# Mutating an antibody Fv against an unannotated Actinomycetes protein

The target is an unannotated protein from an Actinomycetes bacterium.

Target sequence: MSWYRVKEDFGDDQLMHRCALAYLSDDLPTGAVIRGVPELRERWNQENAFFSASLDHTIWFHRDIDSSQWHLYEMNCHAYINGRGLAFGYVFSQDGTHVATVAQETLVRLREQ

Starting Fv, numbered sequentially along each chain: VH: QVQLVQSGAEVKKPGASVKVSCKASGYTFTNSFLSWVRQAPGQGLEWMGVIVNRIVTHYAQKLQGRVTMTTDTSTSTAYMELRSLRSDDTAVYYCARIQNPSFAVWGQGTTVTVSS VL: DIQMTQSPSSLSASVGDRVTITCRASEDVDDPLSWYQQKPGKAPKLLIYAYDNLETGVPSRFSGSGSGTDFTLTISSLQPEDFATYYCQQIKSGFTFGQGTKLEIK

Computed backbone of the complex, before any changes:
Amino acid sequence: MSWYRVKEDFGDDQLMHRCALAYLSDDLPTGAVIRGVPELRERWNQENAFFSASLDHTIWFHRDIDSSQWHLYEMNCHAYINGRGLAFGYVFSQDGTHVATVAQETLVRLREQ
Amino acid sequence: QVQLVQSGAEVKKPGASVKVSCKASGYTFTNSFLSWVRQAPGQGLEWMGVIVNRIVTHYAQKLQGRVTMTTDTSTSTAYMELRSLRSDDTAVYYCARIQNPSFAVWGQGTTVTVSS
Amino acid sequence: DIQMTQSPSSLSASVGDRVTITCRASEDVDDPLSWYQQKPGKAPKLLIYAYDNLETGVPSRFSGSGSGTDFTLTISSLQPEDFATYYCQQIKSGFTFGQGTKLEIK
């Protein structure tokens, strides 16, 4: 789990706040898959060990957000089959409110394979 | 304004369990965003884990399997239970409220002594 | 887990001195890093959040700086009440603390 914010203040523009959350959440599923799979986790600190790409990205926005404030992202690997990982997670505001849910299928493969 | 009041000191034998309480006041306890930290005598601060909204818990890897953190919103109270106690679990245990992801408000501490 | 290493582990200084304490992370932490002061028998007190923001009620002689993996707490003119143990904490992933720096009067 990790905390993120953007430094830009979009004021009352909820579309821009949601876009910022979507942007931040897109980079997290790959890490969750690598941490959740022992053979991938062993290579965590090895430069260029992985070929990865986001295949899709789904977000449910449950509440309005202020992306300039800290949000906690809790991402977990649900499945890893044939080089494809499924990550699922929650996004919480700094008072603990569940504001969004994220799901992504991502490609994660060892490069020498 | 915001206060965290912890339960009193405990003396336990190895192999027992301890459950420390942390009662919140001065704010609405609708969401629980609390962490537990311990400090052995003469040692530094050791993060134990966090509980968010009764749904998500994340424990320090060292304590995984021995610790359980829960909350009771009806009493505005958080709990930390540590099982299979060892002598090196002797410490002061703190609860802390997370805000601006810092530990801005701390309980007074609960001394837990584990001795045979 | 991200490991935090503080230096020095202890420091002797005189009232009026400028004191610096450093904290190094095992991985890039960016800006969610906090500093705490703890006096014997008391709970820690938040000094600095988001590496360089002063908590309300904390004297302006305290300041934070740094980026990435290297962070510094500075006390510009040491006062008698500043003798304590100081901890950094990374809050990006987990909430691990440094091992502490004990500041003693010379």

Nothing here has been assayed; the structures and all effects on binding are computed predictions.

## Round 1: VH Pro101Trp/VL Ser93Asn

The VH Pro101Trp/VL Ser93Asn variant is predicted to bind about as strongly as the starting design, which remains the baseline. In CDR-H3, the proline lies against target Trp3 and Trp70; tryptophan keeps both and adds Gln69 and Gln94. VL residue 93 only grazes target Met1 and Ser2 either way. VL Phe95 loses its contact with target Trp3, possibly offsetting the additions.

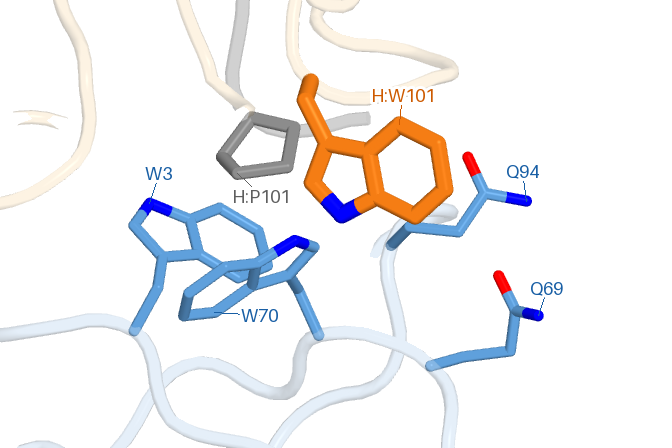
VH Pro101Trp, with the old side chain gray, the new one orange, and target Trp3, Gln69, Trp70 and Gln94 blue. The close-ups each come from a single predicted structure, whose polar contacts are dashed; only those that persist from model to model count as bonds in the text.

## Round 2: VH Phe33Met

With VH Phe33Met, predicted affinity rises, and this becomes the baseline. The CDR-H1 phenylalanine touches target Trp3, Leu72, Gln94 and Gly96. Methionine keeps just the first two, while VH Ile98 comes against target Trp3. A flexible side chain may fit this hydrophobic patch better than a rigid ring.

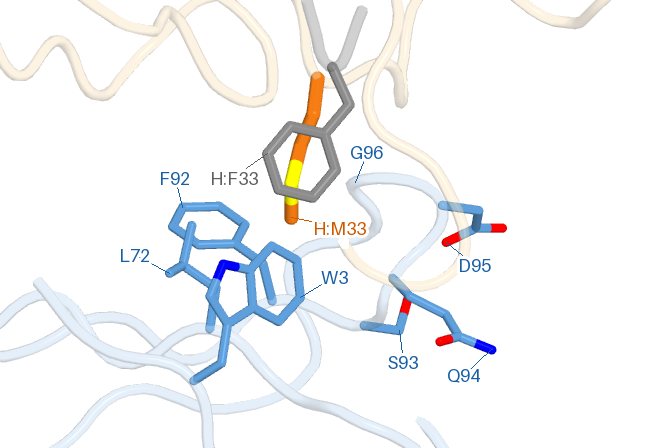
VH Phe33Met among target Trp3, Leu72 and Phe92 through Gly96.

## Round 3: VL Ile91Leu

If we apply VL Ile91Leu, binding is expected to stay about level, so the baseline stands. Leucine in CDR-L3 rests against target Trp3, which isoleucine only brushes. VH His58 gains a hydrogen bond to target Glu74, but VL Lys92 exchanges its backbone bond with target Trp3 for packing against Tyr4. It looks like an even trade.

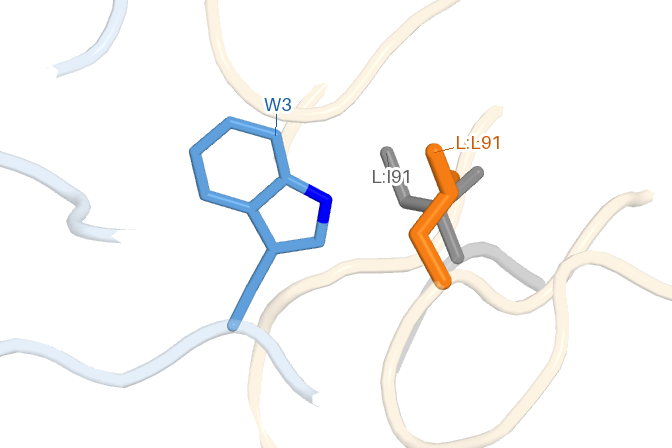
VL Ile91Leu beside target Trp3.

## Round 4: VH Val50Met/VL Asp31Phe

The modelled interaction keeps roughly its strength with VH Val50Met/VL Asp31Phe, and neither mutation is retained. Either side chain at VH 50 contacts target Met1, now joined by VH Trp47 and VL Phe95. In CDR-L1, phenylalanine keeps target Trp70 and adds Trp3 and Tyr4, but gives up the aspartate's salt bridge to Arg5. The extra packing may simply pay for that loss.

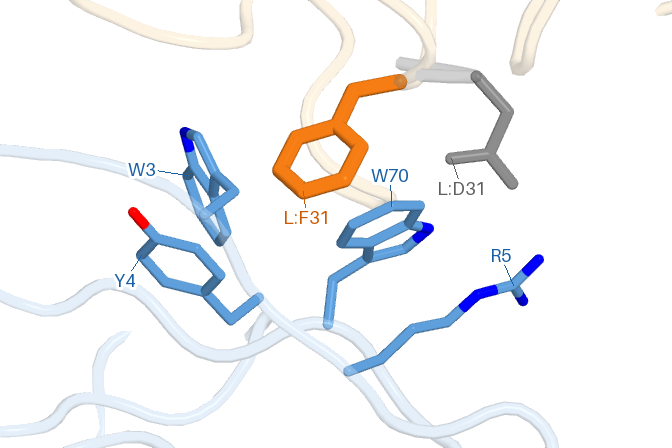
VL Asp31Phe with target Trp3, Tyr4, Arg5 and Trp70.

## Round 5: VH Ile55Leu

VH Ile55Leu leaves computed affinity about steady and is set aside. In this baseline the CDR-H2 isoleucine has no consistent partner, whereas leucine meets target Phe92 and His98. Against that, VL Lys92 loses a backbone hydrogen bond to target Ser2.

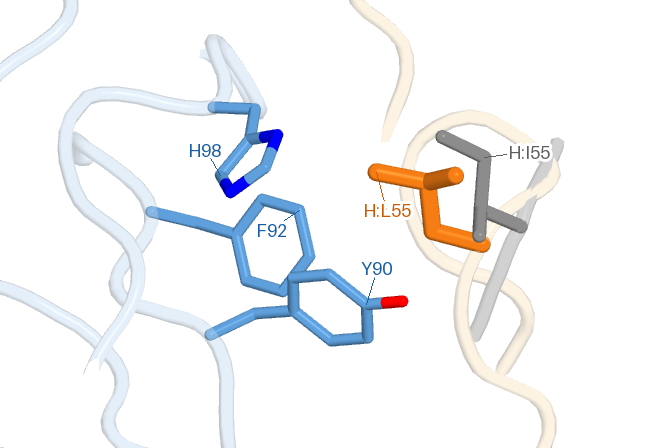
VH Ile55Leu near target Tyr90, Phe92 and His98.

## Round 6: VH Asn53Arg

Introduce VH Asn53Arg and predicted binding goes down, so asparagine stays. This CDR-H2 residue hydrogen-bonds to the backbone of target Gly96; arginine instead leans on Phe92. VH Asn31 also loses target Thr97, and CDR-L3 contacts shuffle. The short amide probably holds this target loop in a way that packing cannot replace.

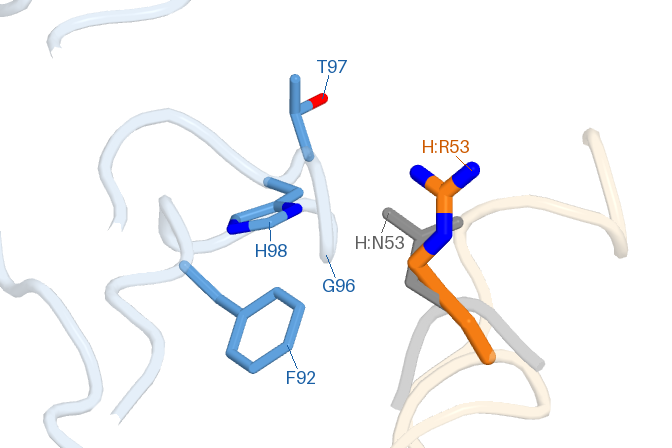
VH Asn53Arg with target Phe92, Gly96, Thr97 and His98.

## Round 7: VL Ile91Val

The VL Ile91Val variant roughly matches the baseline in predicted strength and is not adopted. Its new hydrogen bond to target Trp3 comes from the valine's backbone. VH Ile55 picks up target His98 while VH Ile98 leaves target Trp3, again with no clear net benefit.

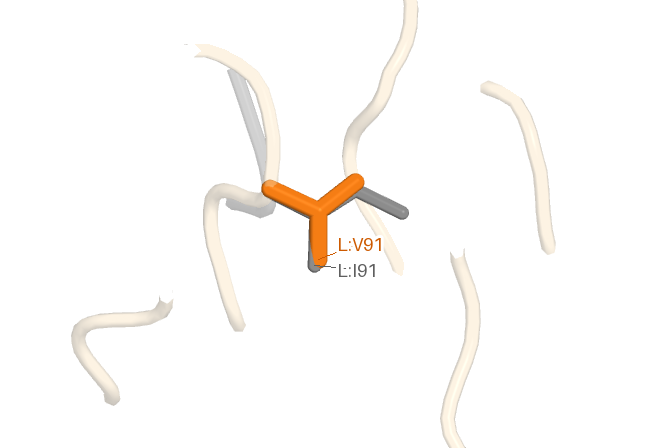
VL Ile91Val, with no target residue near enough to draw.

## Round 8: VH Val52Thr

With VH Val52Thr, computed affinity falls, and we keep valine. In CDR-H2, valine sits against target Phe92. Threonine is similar in size but swaps a methyl for a hydroxyl, which may be costly to bury against an aromatic ring. The variant cannot be placed reliably on the target, so that explanation is tentative.

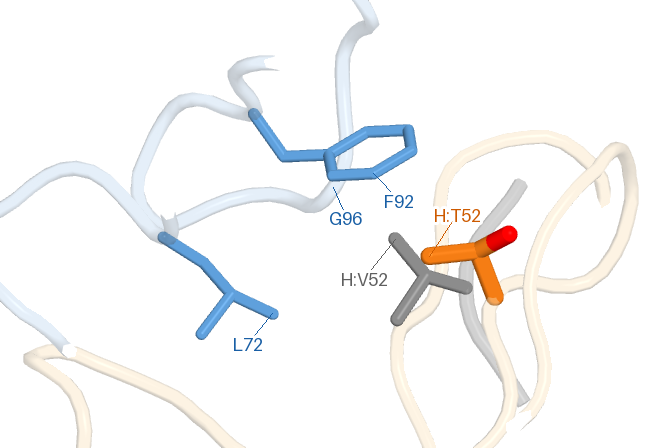
VH Val52Thr with target Leu72, Phe92 and Gly96.

## Round 9: VH Asn53Val

If VH Asn53Val is applied, binding is predicted to drop, leaving the baseline unchanged. Valine cannot supply the side-chain hydrogen bond to target Gly96 and finds no lasting contact. VH Asn31 again loses target Thr97. Two very different replacements now suggest that the asparagine's bond matters.

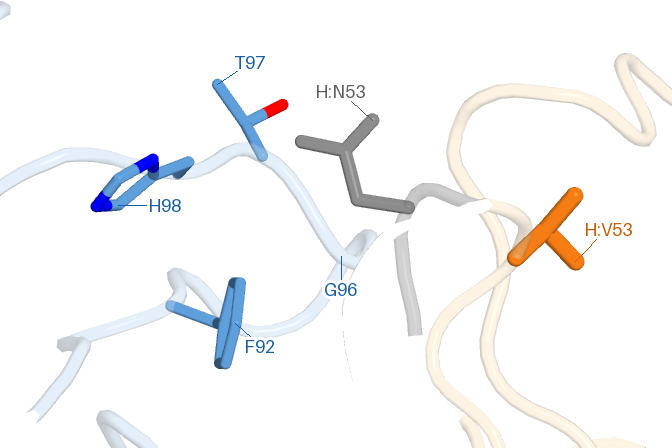
VH Asn53Val near target Phe92, Gly96, Thr97 and His98.

## Round 10: VH Pro101Val/VL Asp30Glu

The modelled interaction gains strength with VH Pro101Val/VL Asp30Glu, and both mutations enter the baseline. Valine covers target Trp3 and Trp70 as proline does, and the CDR-L1 glutamate just reaches Trp70, where aspartate has no stable contact.

Elsewhere, hydrogen bonds form from VH His58 to target Glu74 and from the VL Ile91 backbone to target Trp3. VH Ile55 meets target His98, while VH Ile98 and VL Phe95 leave target Trp3. The gain may reflect this wider resettling, and neither mutation can be credited alone.

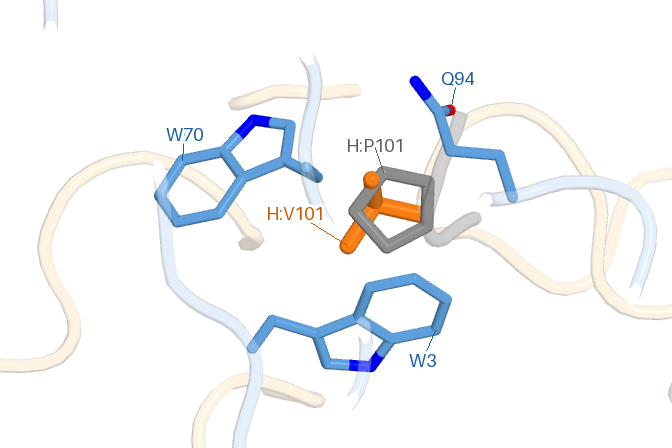
VH Pro101Val beside target Trp3, Trp70 and Gln94.

## Round 11: VH Val52Trp/VL Ser93Asn

With VH Val52Trp/VL Ser93Asn, predicted affinity falls sharply, and the pair is discarded. Tryptophan keeps target Phe92 and adds Gly96, but its neighbours VH Asn53 and Ile55 lose target Phe92 and His98 respectively, suggesting crowding in CDR-H2. The VL mutation also removes a hydrogen bond that serine now makes to target Ser2, so both changes could contribute.

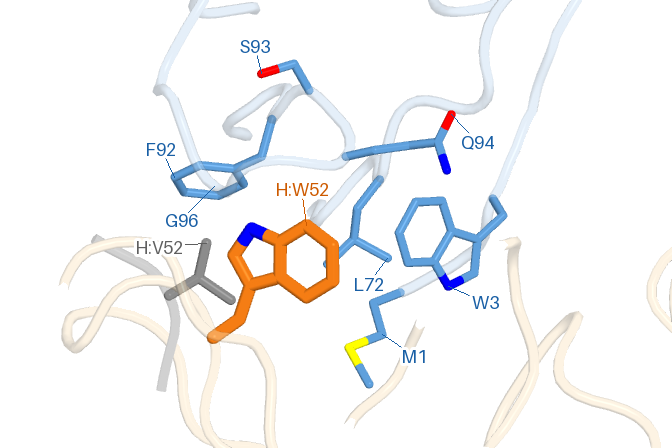
VH Val52Trp among target residues including Trp3, Leu72, Phe92 and Gly96.

## Round 12: VL Pro32Leu

Apply VL Pro32Leu and computed binding goes up, giving a new baseline. The CDR-L1 proline touches only target Trp70, while leucine spans Trp70 and Trp3. VL Ser93 gains a hydrogen bond to the target Met1 backbone, though VL Asp31 slips off target Trp70. The longer aliphatic side chain probably covers the two indole rings better.

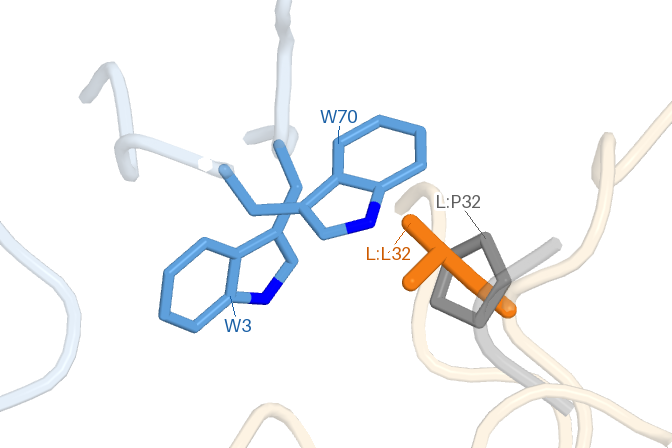
VL Pro32Leu with target Trp3 and Trp70.

## Round 13: VH Val101Tyr

The VH Val101Tyr variant is expected to bind much like the baseline, so valine remains. Both side chains contact target Trp3, Trp70 and Gln94. The larger ring finds no new partner, and VH Asn31 loses its packing against target Thr97.

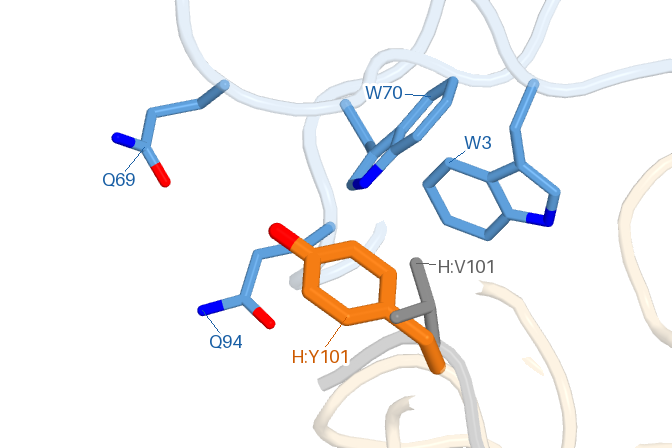
VH Val101Tyr with target Trp3, Gln69, Trp70 and Gln94.

## Round 14: VL Glu30Trp

VL Glu30Trp lowers predicted affinity and is dropped. Tryptophan preserves the glutamate's contact with target Trp70 and adds Tyr4. However, VL Lys92 loses a hydrogen bond to the target Trp3 backbone, and VH His58 stops packing against target Glu74. Accommodating the ring may disturb more useful contacts than it creates.

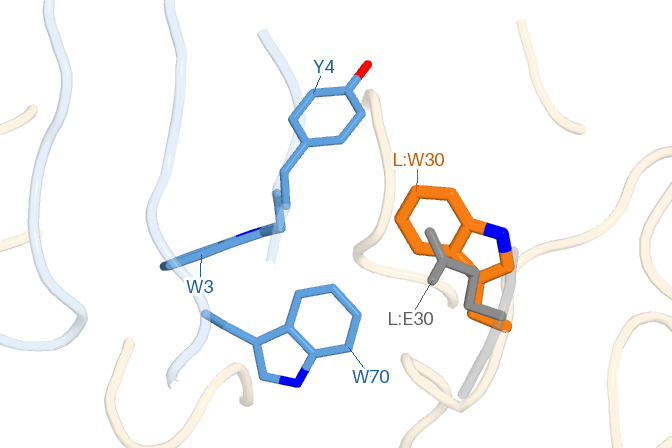
VL Glu30Trp beside target Trp3, Tyr4 and Trp70.

## Round 15: VH Val101Gly

If we make VH Val101Gly, modelled binding goes down, and valine again stays. Glycine merely skims target Trp3 and Gln94 and misses Trp70. VH Asn31 and His58 also lose packing against target Gly96 and Glu74 respectively. This position seems to need a side chain, with little to gain beyond valine's size.

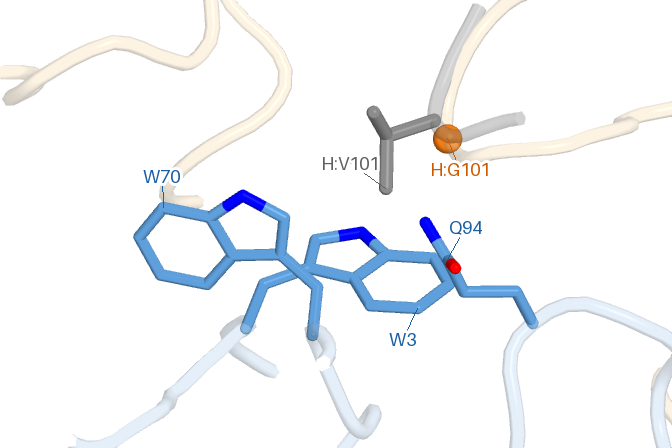
VH Val101Gly with target Trp3, Trp70 and Gln94.

## Round 16: VH His58Arg/VL Gly94Leu

The predicted interaction strengthens with VH His58Arg/VL Gly94Leu, and both are kept. In CDR-H2, arginine stays against target Met1 and replaces histidine's hydrogen bond to Glu74 with a salt bridge, although it approaches the like charge of target Arg35. In CDR-L3, glycine hardly reaches target Met1, whereas leucine pairs with it backbone to backbone; VL Ser93 gives up its own bond there. Either mutation, or both, could account for the gain.

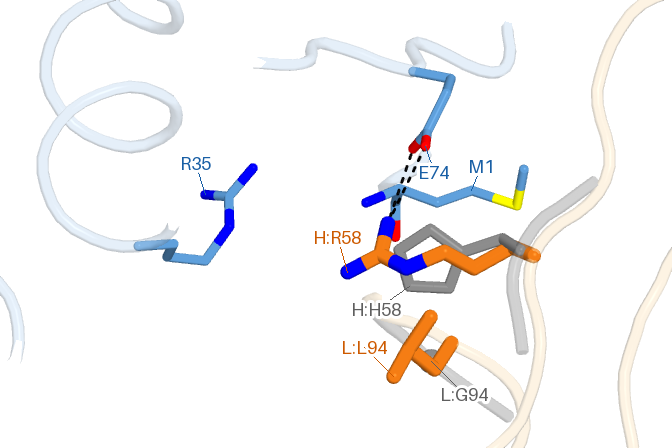
VH His58Arg/VL Gly94Leu with target Met1, Arg35 and Glu74.

## The resulting design

The best design comes from round 16 and carries VH Phe33Met/His58Arg/Pro101Val and VL Asp30Glu/Pro32Leu/Gly94Leu. It is predicted to bind far better than the starting Fv, with moderate confidence in the modelled interface.

Final sequence: VH: QVQLVQSGAEVKKPGASVKVSCKASGYTFTNSMLSWVRQAPGQGLEWMGVIVNRIVTRYAQKLQGRVTMTTDTSTSTAYMELRSLRSDDTAVYYCARIQNVSFAVWGQGTTVTVSS VL: DIQMTQSPSSLSASVGDRVTITCRASEDVEDLLSWYQQKPGKAPKLLIYAYDNLETGVPSRFSGSGSGTDFTLTISSLQPEDFATYYCQQIKSLFTFGQGTKLEIK

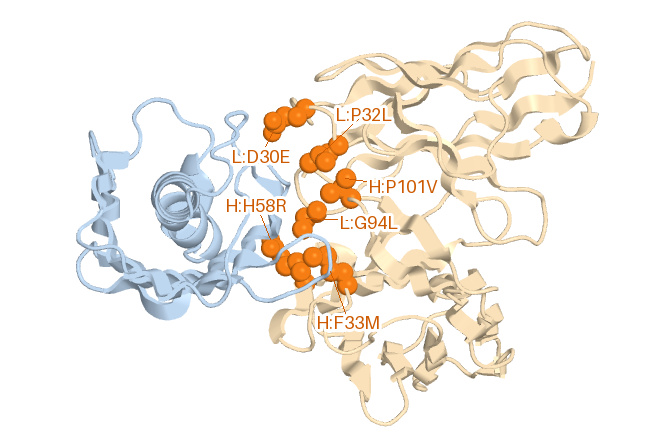
The final complex, with the target pale blue, the binder pale orange and the mutated side chains as orange spheres.

## What this target wants from a binder

Around target Trp3, Trp70 and Leu72, the predictions favor medium-sized hydrophobic side chains: methionine at VH 33, leucine at VL 32 and valine at VH 101, where tyrosine does about as well. At target Phe92 and Gly96, they favor a compact, nonpolar VH Val52 beside the hydrogen-bonding VH Asn53, with VH Ile55 and Val56 covering target Tyr90 and Phe92.

The favored design also hydrogen-bonds VL residues 91 to 94 to the target's first three residues, largely through backbone atoms. Salt bridges join VL Asp31 to target Arg5 and VH Arg58 to target Glu74, though neither is tested in isolation.

The predictions argue against polarity, and probably bulk, at VH 52, losing the VH Asn53 hydrogen bond, glycine at VH 101 and tryptophan at VL 30. Aromatic as this target surface is, no variant that adds an aromatic ring improves predicted binding.